Engineer: How can a small protein cover a patch of nonpolar side chains while also satisfying the backbone hydrogen bonds of an exposed strand edge? That is the problem this site on Sm protein F poses for a 67-residue minibinder.

The target sequence is: MSFQPVNPRPFLQARVGTELIIRLKWGQTEYKGKLESIDSYMNVLLRDTEEFIDGKNTGTLGLVLIRCNNILWMGSADSVEMTDLGLR

The starting binder is: MKLIVINDLTGETKEYPVKSKKEAKRIEKEYEKKYDYIIFILVDDKGELLLIYFGEGASPLFRWLNQ

Backbone model:
Amino acid sequence: MSFQPVNPRPFLQARVGTELIIRLKWGQTEYKGKLESIDSYMNVLLRDTEEFIDGKNTGTLGLVLIRCNNILWMGSADSVEMTDLGLR
Amino acid sequence: MKLIVINDLTGETKEYPVKSKKEAKRIEKEYEKKYDYIIFILVDDKGELLLIYFGEGASPLFRWLNQ
């Protein structure tokens, strides 16, 4: 029985405490910060967060809540480059 | 490394072994030419998440898990 759906939530919960990069659906905006929590609607709370627009650091925001409907992708900071977005 | 491709409407899942992020990107682009509502998850050889990407129309709510 190999058709069982993959549950993405454990993959994401395992990343709590690690640094992620999150790209929004618009505004060419990326956030780089430590994953503090993810709720059941996939709203994401980052801490020590830096904002990047078109790959340029535009500021440090500290604690940032990212609404789930704005998220295009997210990945481990070790595996993703700001200007070399993999799947988009 | 493998790319997990999920139909957001049904939860149907396919896995593709890939040698690189470039290979995963190629597969993702082919899917996006044909389909909306696809979630892509790239995991390393240890099974740890490298990237999750929500294709056009796909929702981070994982609706098929709530059925």
């Amino acid at each position: 029985m190999s058709f069982q759906p993959v549950n993405p939530r454990p993959f994401l919960q395992a990343r709590v405490g690690t640094e992620l990069i999150i790209r929004l659906k618009w505004g060419q905006t990326e956030y780089k910060g430590k994953l503090e929590s993810i709720d059941s609607y996939m709203n994401v709370l980052l801490r020590d967060t830096e904002e990047f627009i078109d790959g340029k650091n535009t500021g440090t925001l500290g604690l940032v809540l990212i609404r789930c409907n704005n998220i295009l992708w997210m990945g481990s900071a070790d595996s993703v480059e700001m200007t070399d977005l993999g799947l988009r | 490394m493998k790319l997990i491709v999920i139909n957001d409407l049904t939860g149907e899942t396919k896995e593709y072994p890939v040698k690189s992020k470039k290979e995963a990107k190629r597969i993702e682009k082919e899917y996006e030419k044909k389909y909306d509502y696809i979630i892509f998850i790239l995991v390393d050889d240890k099974g740890e998440l490298l990237l999750i990407y929500f294709g056009e129309g796909a929702s981070p709510l994982f609706r098929w898990l709530n059925q």

Analyst: The structures and outcomes are all model-based predictions, untested by experiment. In the starting design, our first baseline, the binder's fourth strand pairs with target L72, M74 and S76, and the loop after it lies against target P8, Y41 and M42.

Engineer: What happens with the binder edits I6A and V43A?

Analyst: This candidate is predicted to bind more weakly. Binder V43 rests against target F11, and binder I6 grazes target V6 and P8. Neither alanine keeps a steady contact, probably because a methyl group is too short to reach.

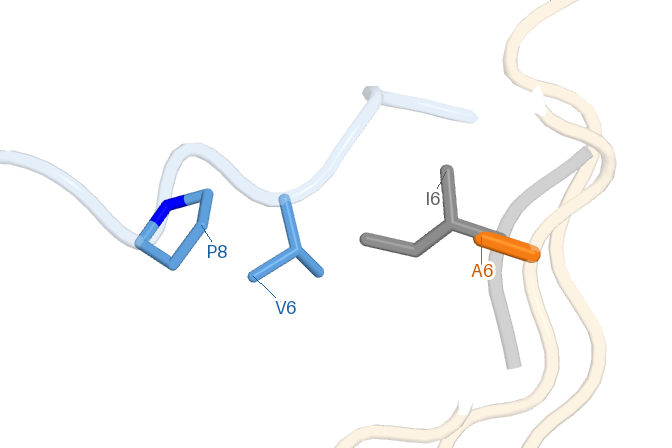
I6A near target V6 and P8, with the old side chain gray, the new one orange and target residues blue. Here and below, any dashes link polar atoms that lie close in one sampled model; the text counts only contacts that most of the models share.

Engineer: And Y53F with L61F?

Analyst: Predicted binding is about the same, so the baseline stays. Binder position 53 covers target L72 and W73 with or without its hydroxyl. Binder F61 keeps target Y41 and adds C68, with no net benefit for the pair.

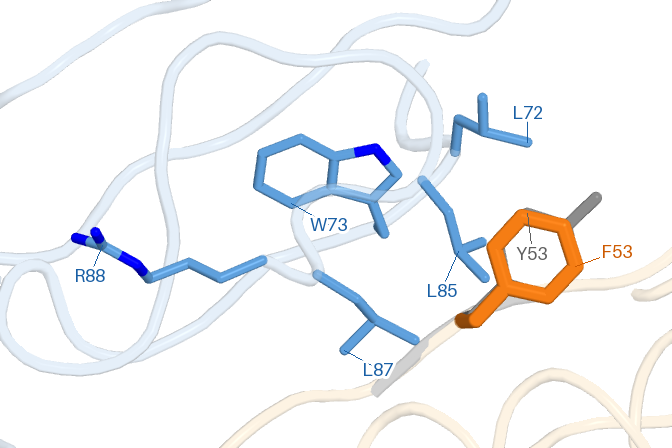
Y53F with target L72, W73, L85, L87 and R88.

Engineer: What about E28Q and P60F?

Analyst: The calculation is essentially indifferent, and neither edit is kept. Binder Q28 loosens the contact with target L87. Binder F60 keeps target M42 and trades C68 for P8 and M74, while binder I52 loses its packing against M74. Gains and losses may cancel.

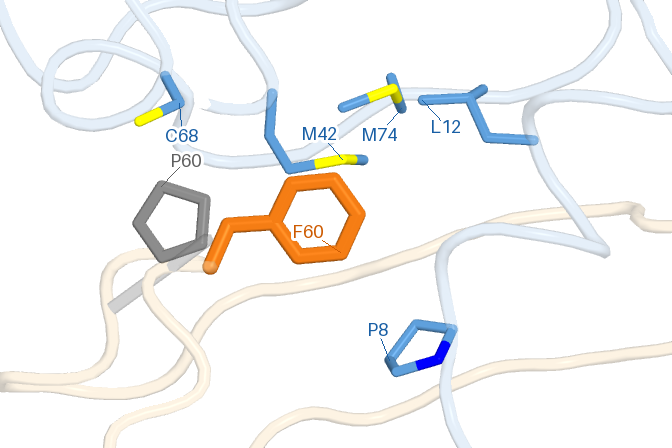
P60F among target P8, L12, M42, C68 and M74.

Engineer: How do E28R and I52M fare?

Analyst: The candidate is favored by the calculation and becomes the baseline. Binder M52 retains the backbone hydrogen bond to target M74, while its flexible side chain reaches target P8 and L12. Binder position 28 leaves target L87 and only brushes L85. Better nonpolar filling by methionine is plausible, but neither edit is isolated.

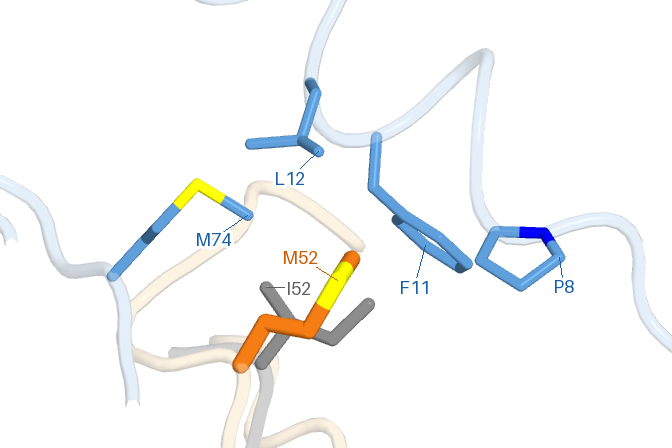
I52M beside target P8, F11, L12 and M74.

Engineer: What do P60Y and R63P do?

Analyst: This candidate is predicted to bind more tightly, so both edits join the baseline. Binder Y60 keeps target C68, gives up M42 and hydrogen-bonds to the backbone of target I71. Binder position 63 has no steady contact before or after, though moving a proline could reshape the loop.

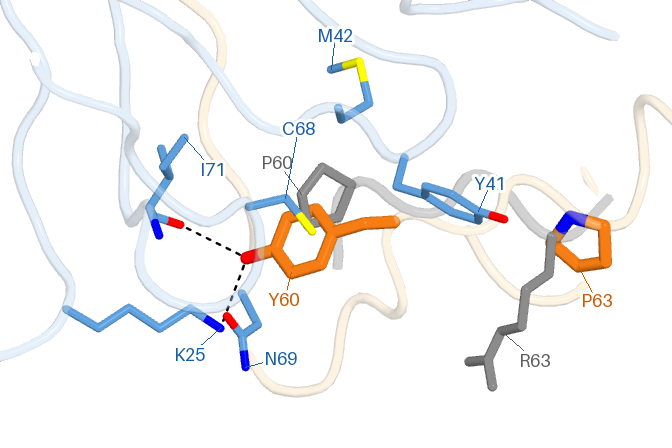
P60Y and R63P with target Y41, M42, C68 and I71.

Engineer: Suppose we make Y53V and Y60V.

Analyst: The calculation disfavors them. Binder V53 keeps target W73 and L87 but loses L72. Binder V60 touches target Y41, M42 and C68, but its side chain cannot hydrogen-bond to target I71. Either loss could matter.

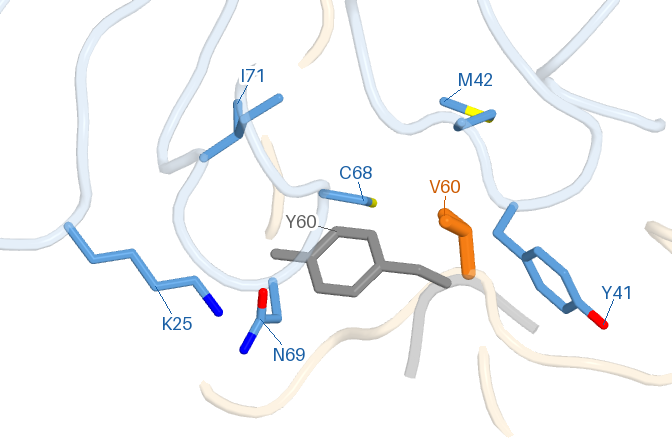
Y60V near target Y41, M42, C68 and I71.

Engineer: What of E12F and K25A on the binder?

Analyst: The pair is predicted to bind more weakly. Binder position 12 contacts target F3 either way, whereas alanine loses the lysine's packing against target D84 and L85. The new ring apparently does not compensate.

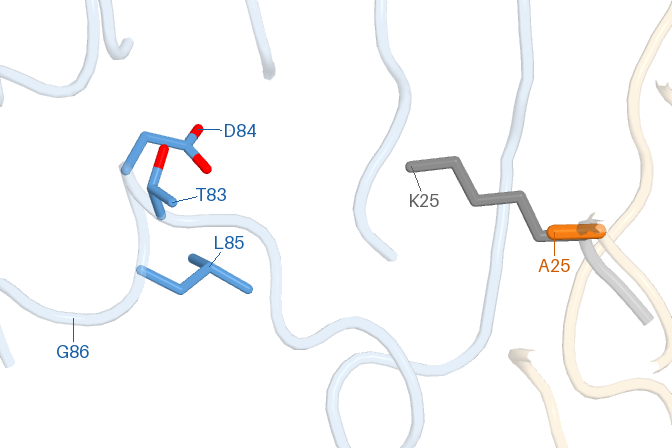
Binder K25A beside target T83, D84, L85 and G86.

Engineer: And K21I with F54W?

Analyst: That candidate is disfavored by the calculation. Binder I21 keeps target M82 and exchanges D84 for E81 and L85. Binder W54 preserves the packing against target I71 and M74 and the backbone bond to L72. Binder Y53 loses target L87, but the contacts offer no clear explanation.

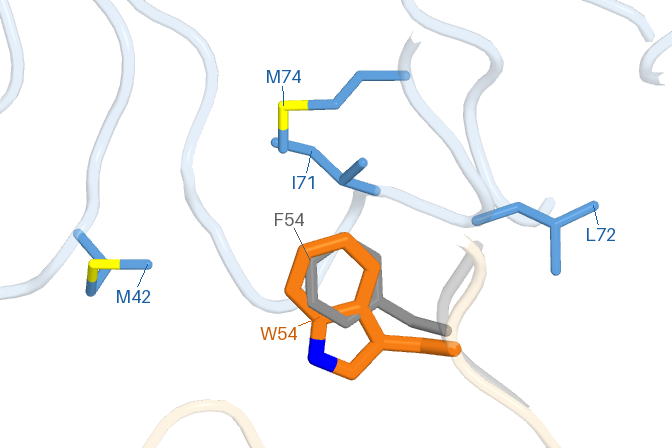
F54W with target M42, I71, L72 and M74.

Engineer: How about L51V and F54R?

Analyst: This one is predicted to bind much more weakly. The shorter binder V51 loses target W73. Binder R54 keeps its backbone bond but abandons target I71 and M74 and brings a positive charge near target K25. Lost packing and repulsion probably both contribute.

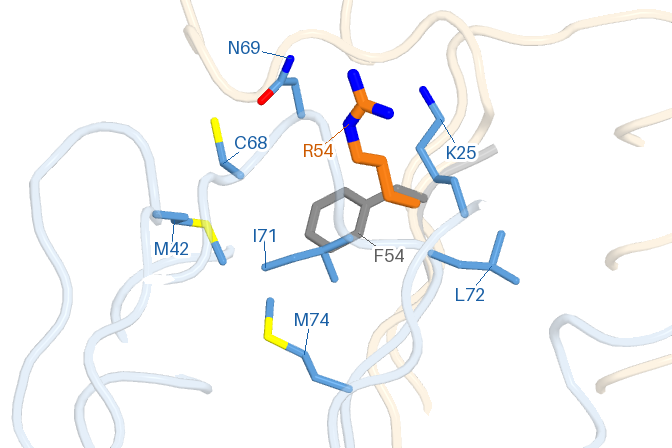
F54R near target K25, I71, L72 and M74.

Engineer: What does I6Y do alone?

Analyst: It is strongly favored by the calculation and enters the baseline. Binder I6 touches only target V6, while tyrosine spans V6 and P8. Aromatic rings pack well against proline, which may explain the gain. Elsewhere, binder I4 picks up target V6, and binder P63 meets target S40.

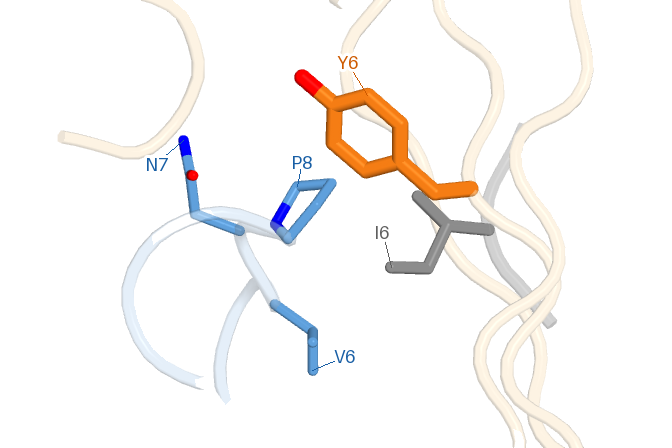
I6Y beside target V6, N7 and P8.

Engineer: From there, what about L51M and S59Y?

Analyst: The calculation strongly disfavors the pair. Binder M51 keeps target W73 and adds G75 and V80, and binder position 59 stays on target N69, so local contacts do not explain it. The cost may lie farther away, where binder I4, Y6 and L49 lose target F11, V6 and L12, respectively.

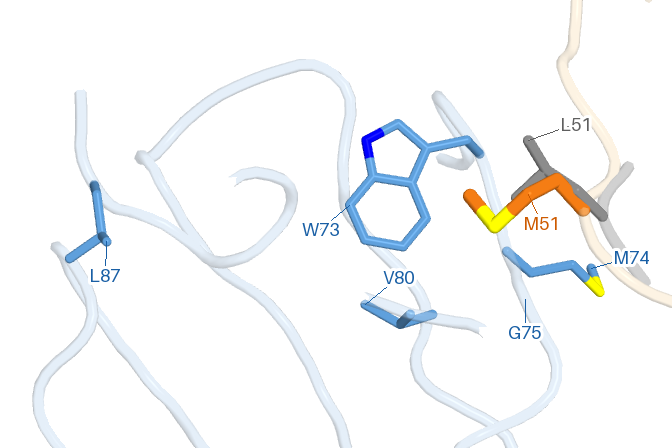
L51M with target W73, M74, G75, V80 and L87.

Engineer: And Y6I together with Y60P?

Analyst: This candidate is predicted to bind far more weakly. Binder I6 loses target P8. In the current baseline, binder Y60 hydrogen-bonds to target N7 and lies against N7, P8, R9, Y41 and M42; proline reaches only M42 and C68. Both reversions plausibly loosen the hold around target P8.

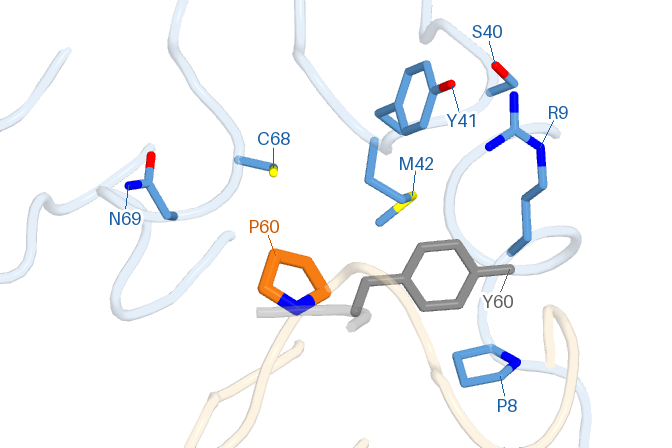
Y60P among target P8, R9, Y41, M42 and C68.

Engineer: What if Y6I comes with K21F?

Analyst: That is also strongly disfavored by the calculation. Binder I6 again loses target P8. Binder F21 lies against target M82 and L85 but forfeits the lysine's hydrogen bond to the backbone of target S79. Given the earlier single edit, removing the tyrosine probably accounts for much of this.

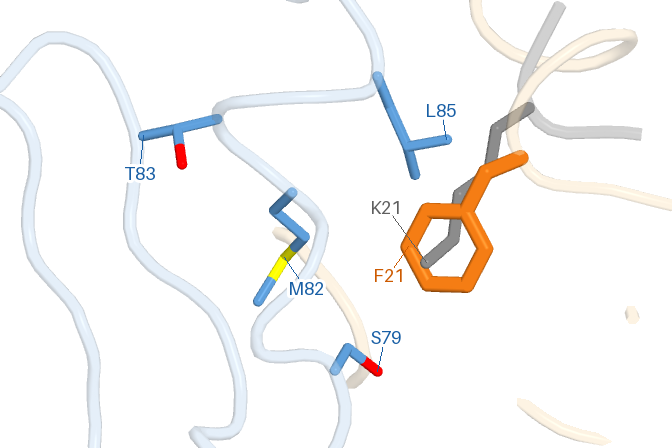
K21F near target S79, M82, T83 and L85.

Engineer: How do L51G and M52I compare with the baseline?

Analyst: The candidate is predicted to bind more weakly. Binder G51 has no side chain to cover target W73, and binder I52 keeps target M74 but loses P8. Glycine may also make the pairing strand less stable.

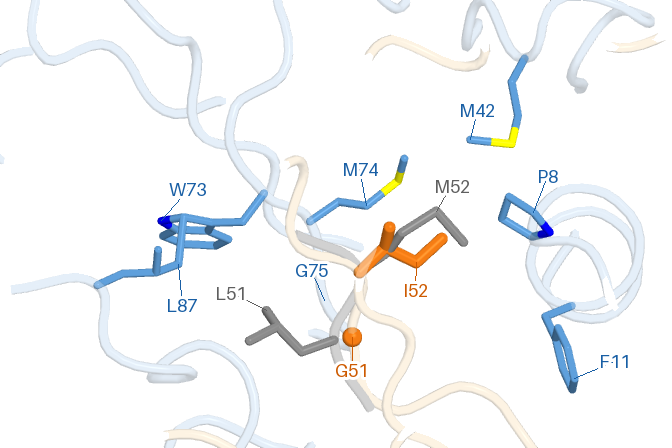
M52I and L51G with target P8, W73, M74 and G75.

Engineer: What comes of Y60F and L65K?

Analyst: They are heavily disfavored by the calculation. Binder F60 still finds nonpolar partners in target P8, L12, M42 and C68, but loses the hydrogen bond to target N7. The backbone bond from binder position 65 to N7 disappears too. That asparagine looks important, though the two effects cannot be separated.

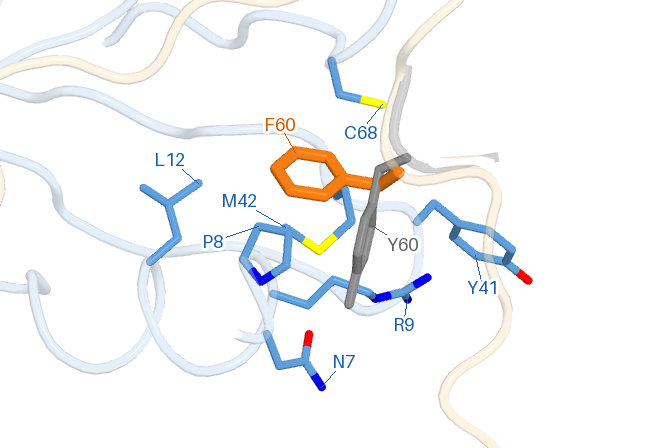
Y60F among target N7, P8, L12, M42 and C68.

Engineer: And I41V by itself?

Analyst: It is predicted to bind much more weakly. Binder I41 bridges target P8 and F11; valine, one carbon smaller, reaches only F11. Binder P63, L65 and N66 also lose contacts, suggesting that a small gap here unsettles the loop.

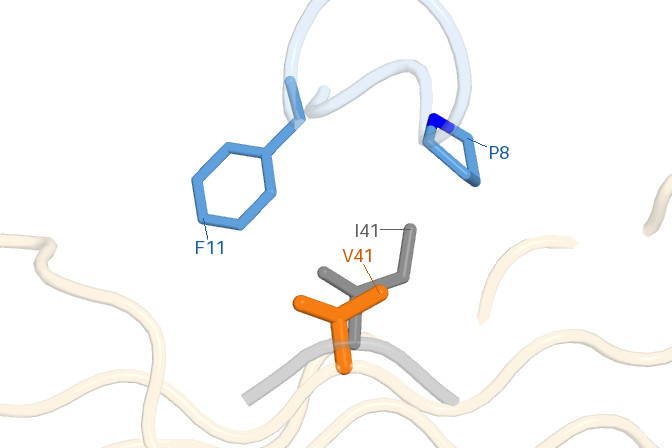
I41V beside target P8 and F11.

Engineer: What about E48R and A58G?

Analyst: The calculation strongly disfavors this candidate. Binder position 48 swaps a salt bridge with target R15 for one with D78, and binder G58 loses the backbone bond to target K25. The binder shifts, and its L49 leaves target L12 and R15. The new charge pair apparently cannot repay those losses.

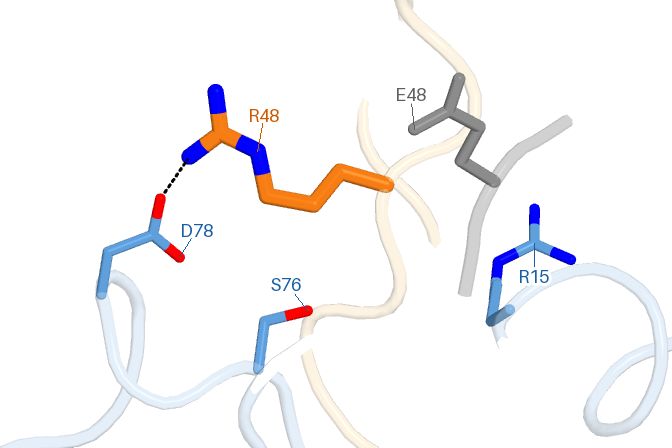
E48R with target R15, S76 and D78.

Engineer: How does Y6F fare?

Analyst: It is predicted to bind far more weakly. The ring keeps target P8 but moves from V6 to N7, while binder I4 loses target F11 and binder L49 loses target L12 and R15. The hydroxyl has no evident hydrogen bond to the target, so its role is unclear; it may help position the ring.

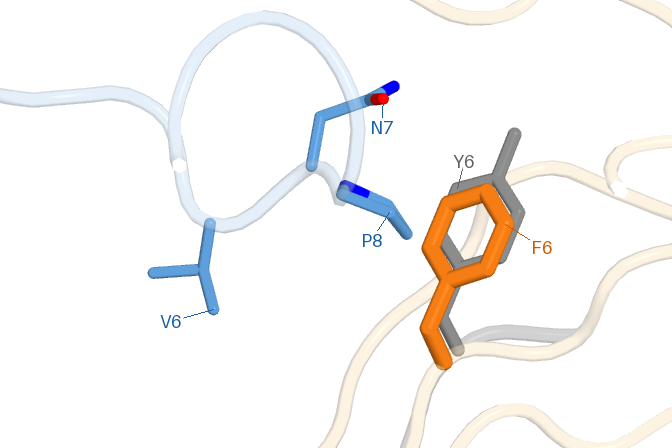
Y6F near target V6, N7 and P8.

Engineer: And Y6F combined with L50I?

Analyst: The pair is disfavored by the calculation. Binder F6 holds only target P8, and binder I50 exchanges contact with target S79 for backbone pairing with S76. The penalty is smaller than for Y6F alone, so L50I may partly compensate.

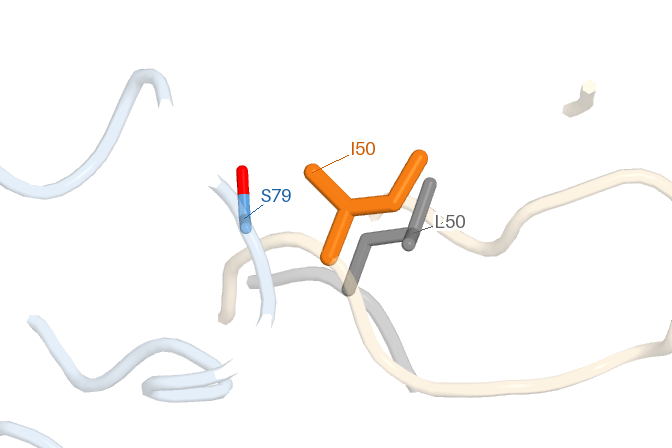
L50I beside target S79.

Engineer: Which design comes out best overall?

Analyst: The baseline carrying I6Y, E28R, I52M, P60Y and R63P. It is predicted to bind much more tightly than the start, and its interface is modelled with confidence.

Its sequence is: MKLIVYNDLTGETKEYPVKSKKEAKRIRKEYEKKYDYIIFILVDDKGELLLMYFGEGASYLFPWLNQ

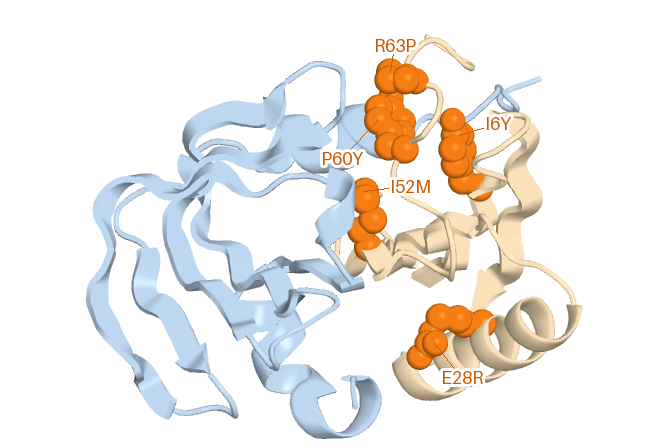
The final complex, with the target pale blue, the binder pale orange and side chains that differ from the start as orange spheres.

Engineer: So what does this target want from a binder?

Analyst: The predictions favor a strand paired with target L72 and M74 and lined with substantial hydrophobic side chains: binder L51 and Y53 over target W73, binder M52 reaching target P8, and binder F54 against target M42 and I71. They also favor enclosing target P8 with binder I41 and tyrosines at binder positions 6 and 60, the latter hydrogen-bonding to target N7. Nearby, binder L49 covers target F11 and L12, and acidic binder E48 pairs with target R15.

The clearest things to avoid are trimming binder I41 to valine and removing the hydroxyl of binder Y6. Paired edits also argue, less directly, against shrinking binder position 51, replacing binder Y60, or putting positive charge at binder positions 48 and 54. Extra nonpolar contacts alone do not ensure tighter predicted binding.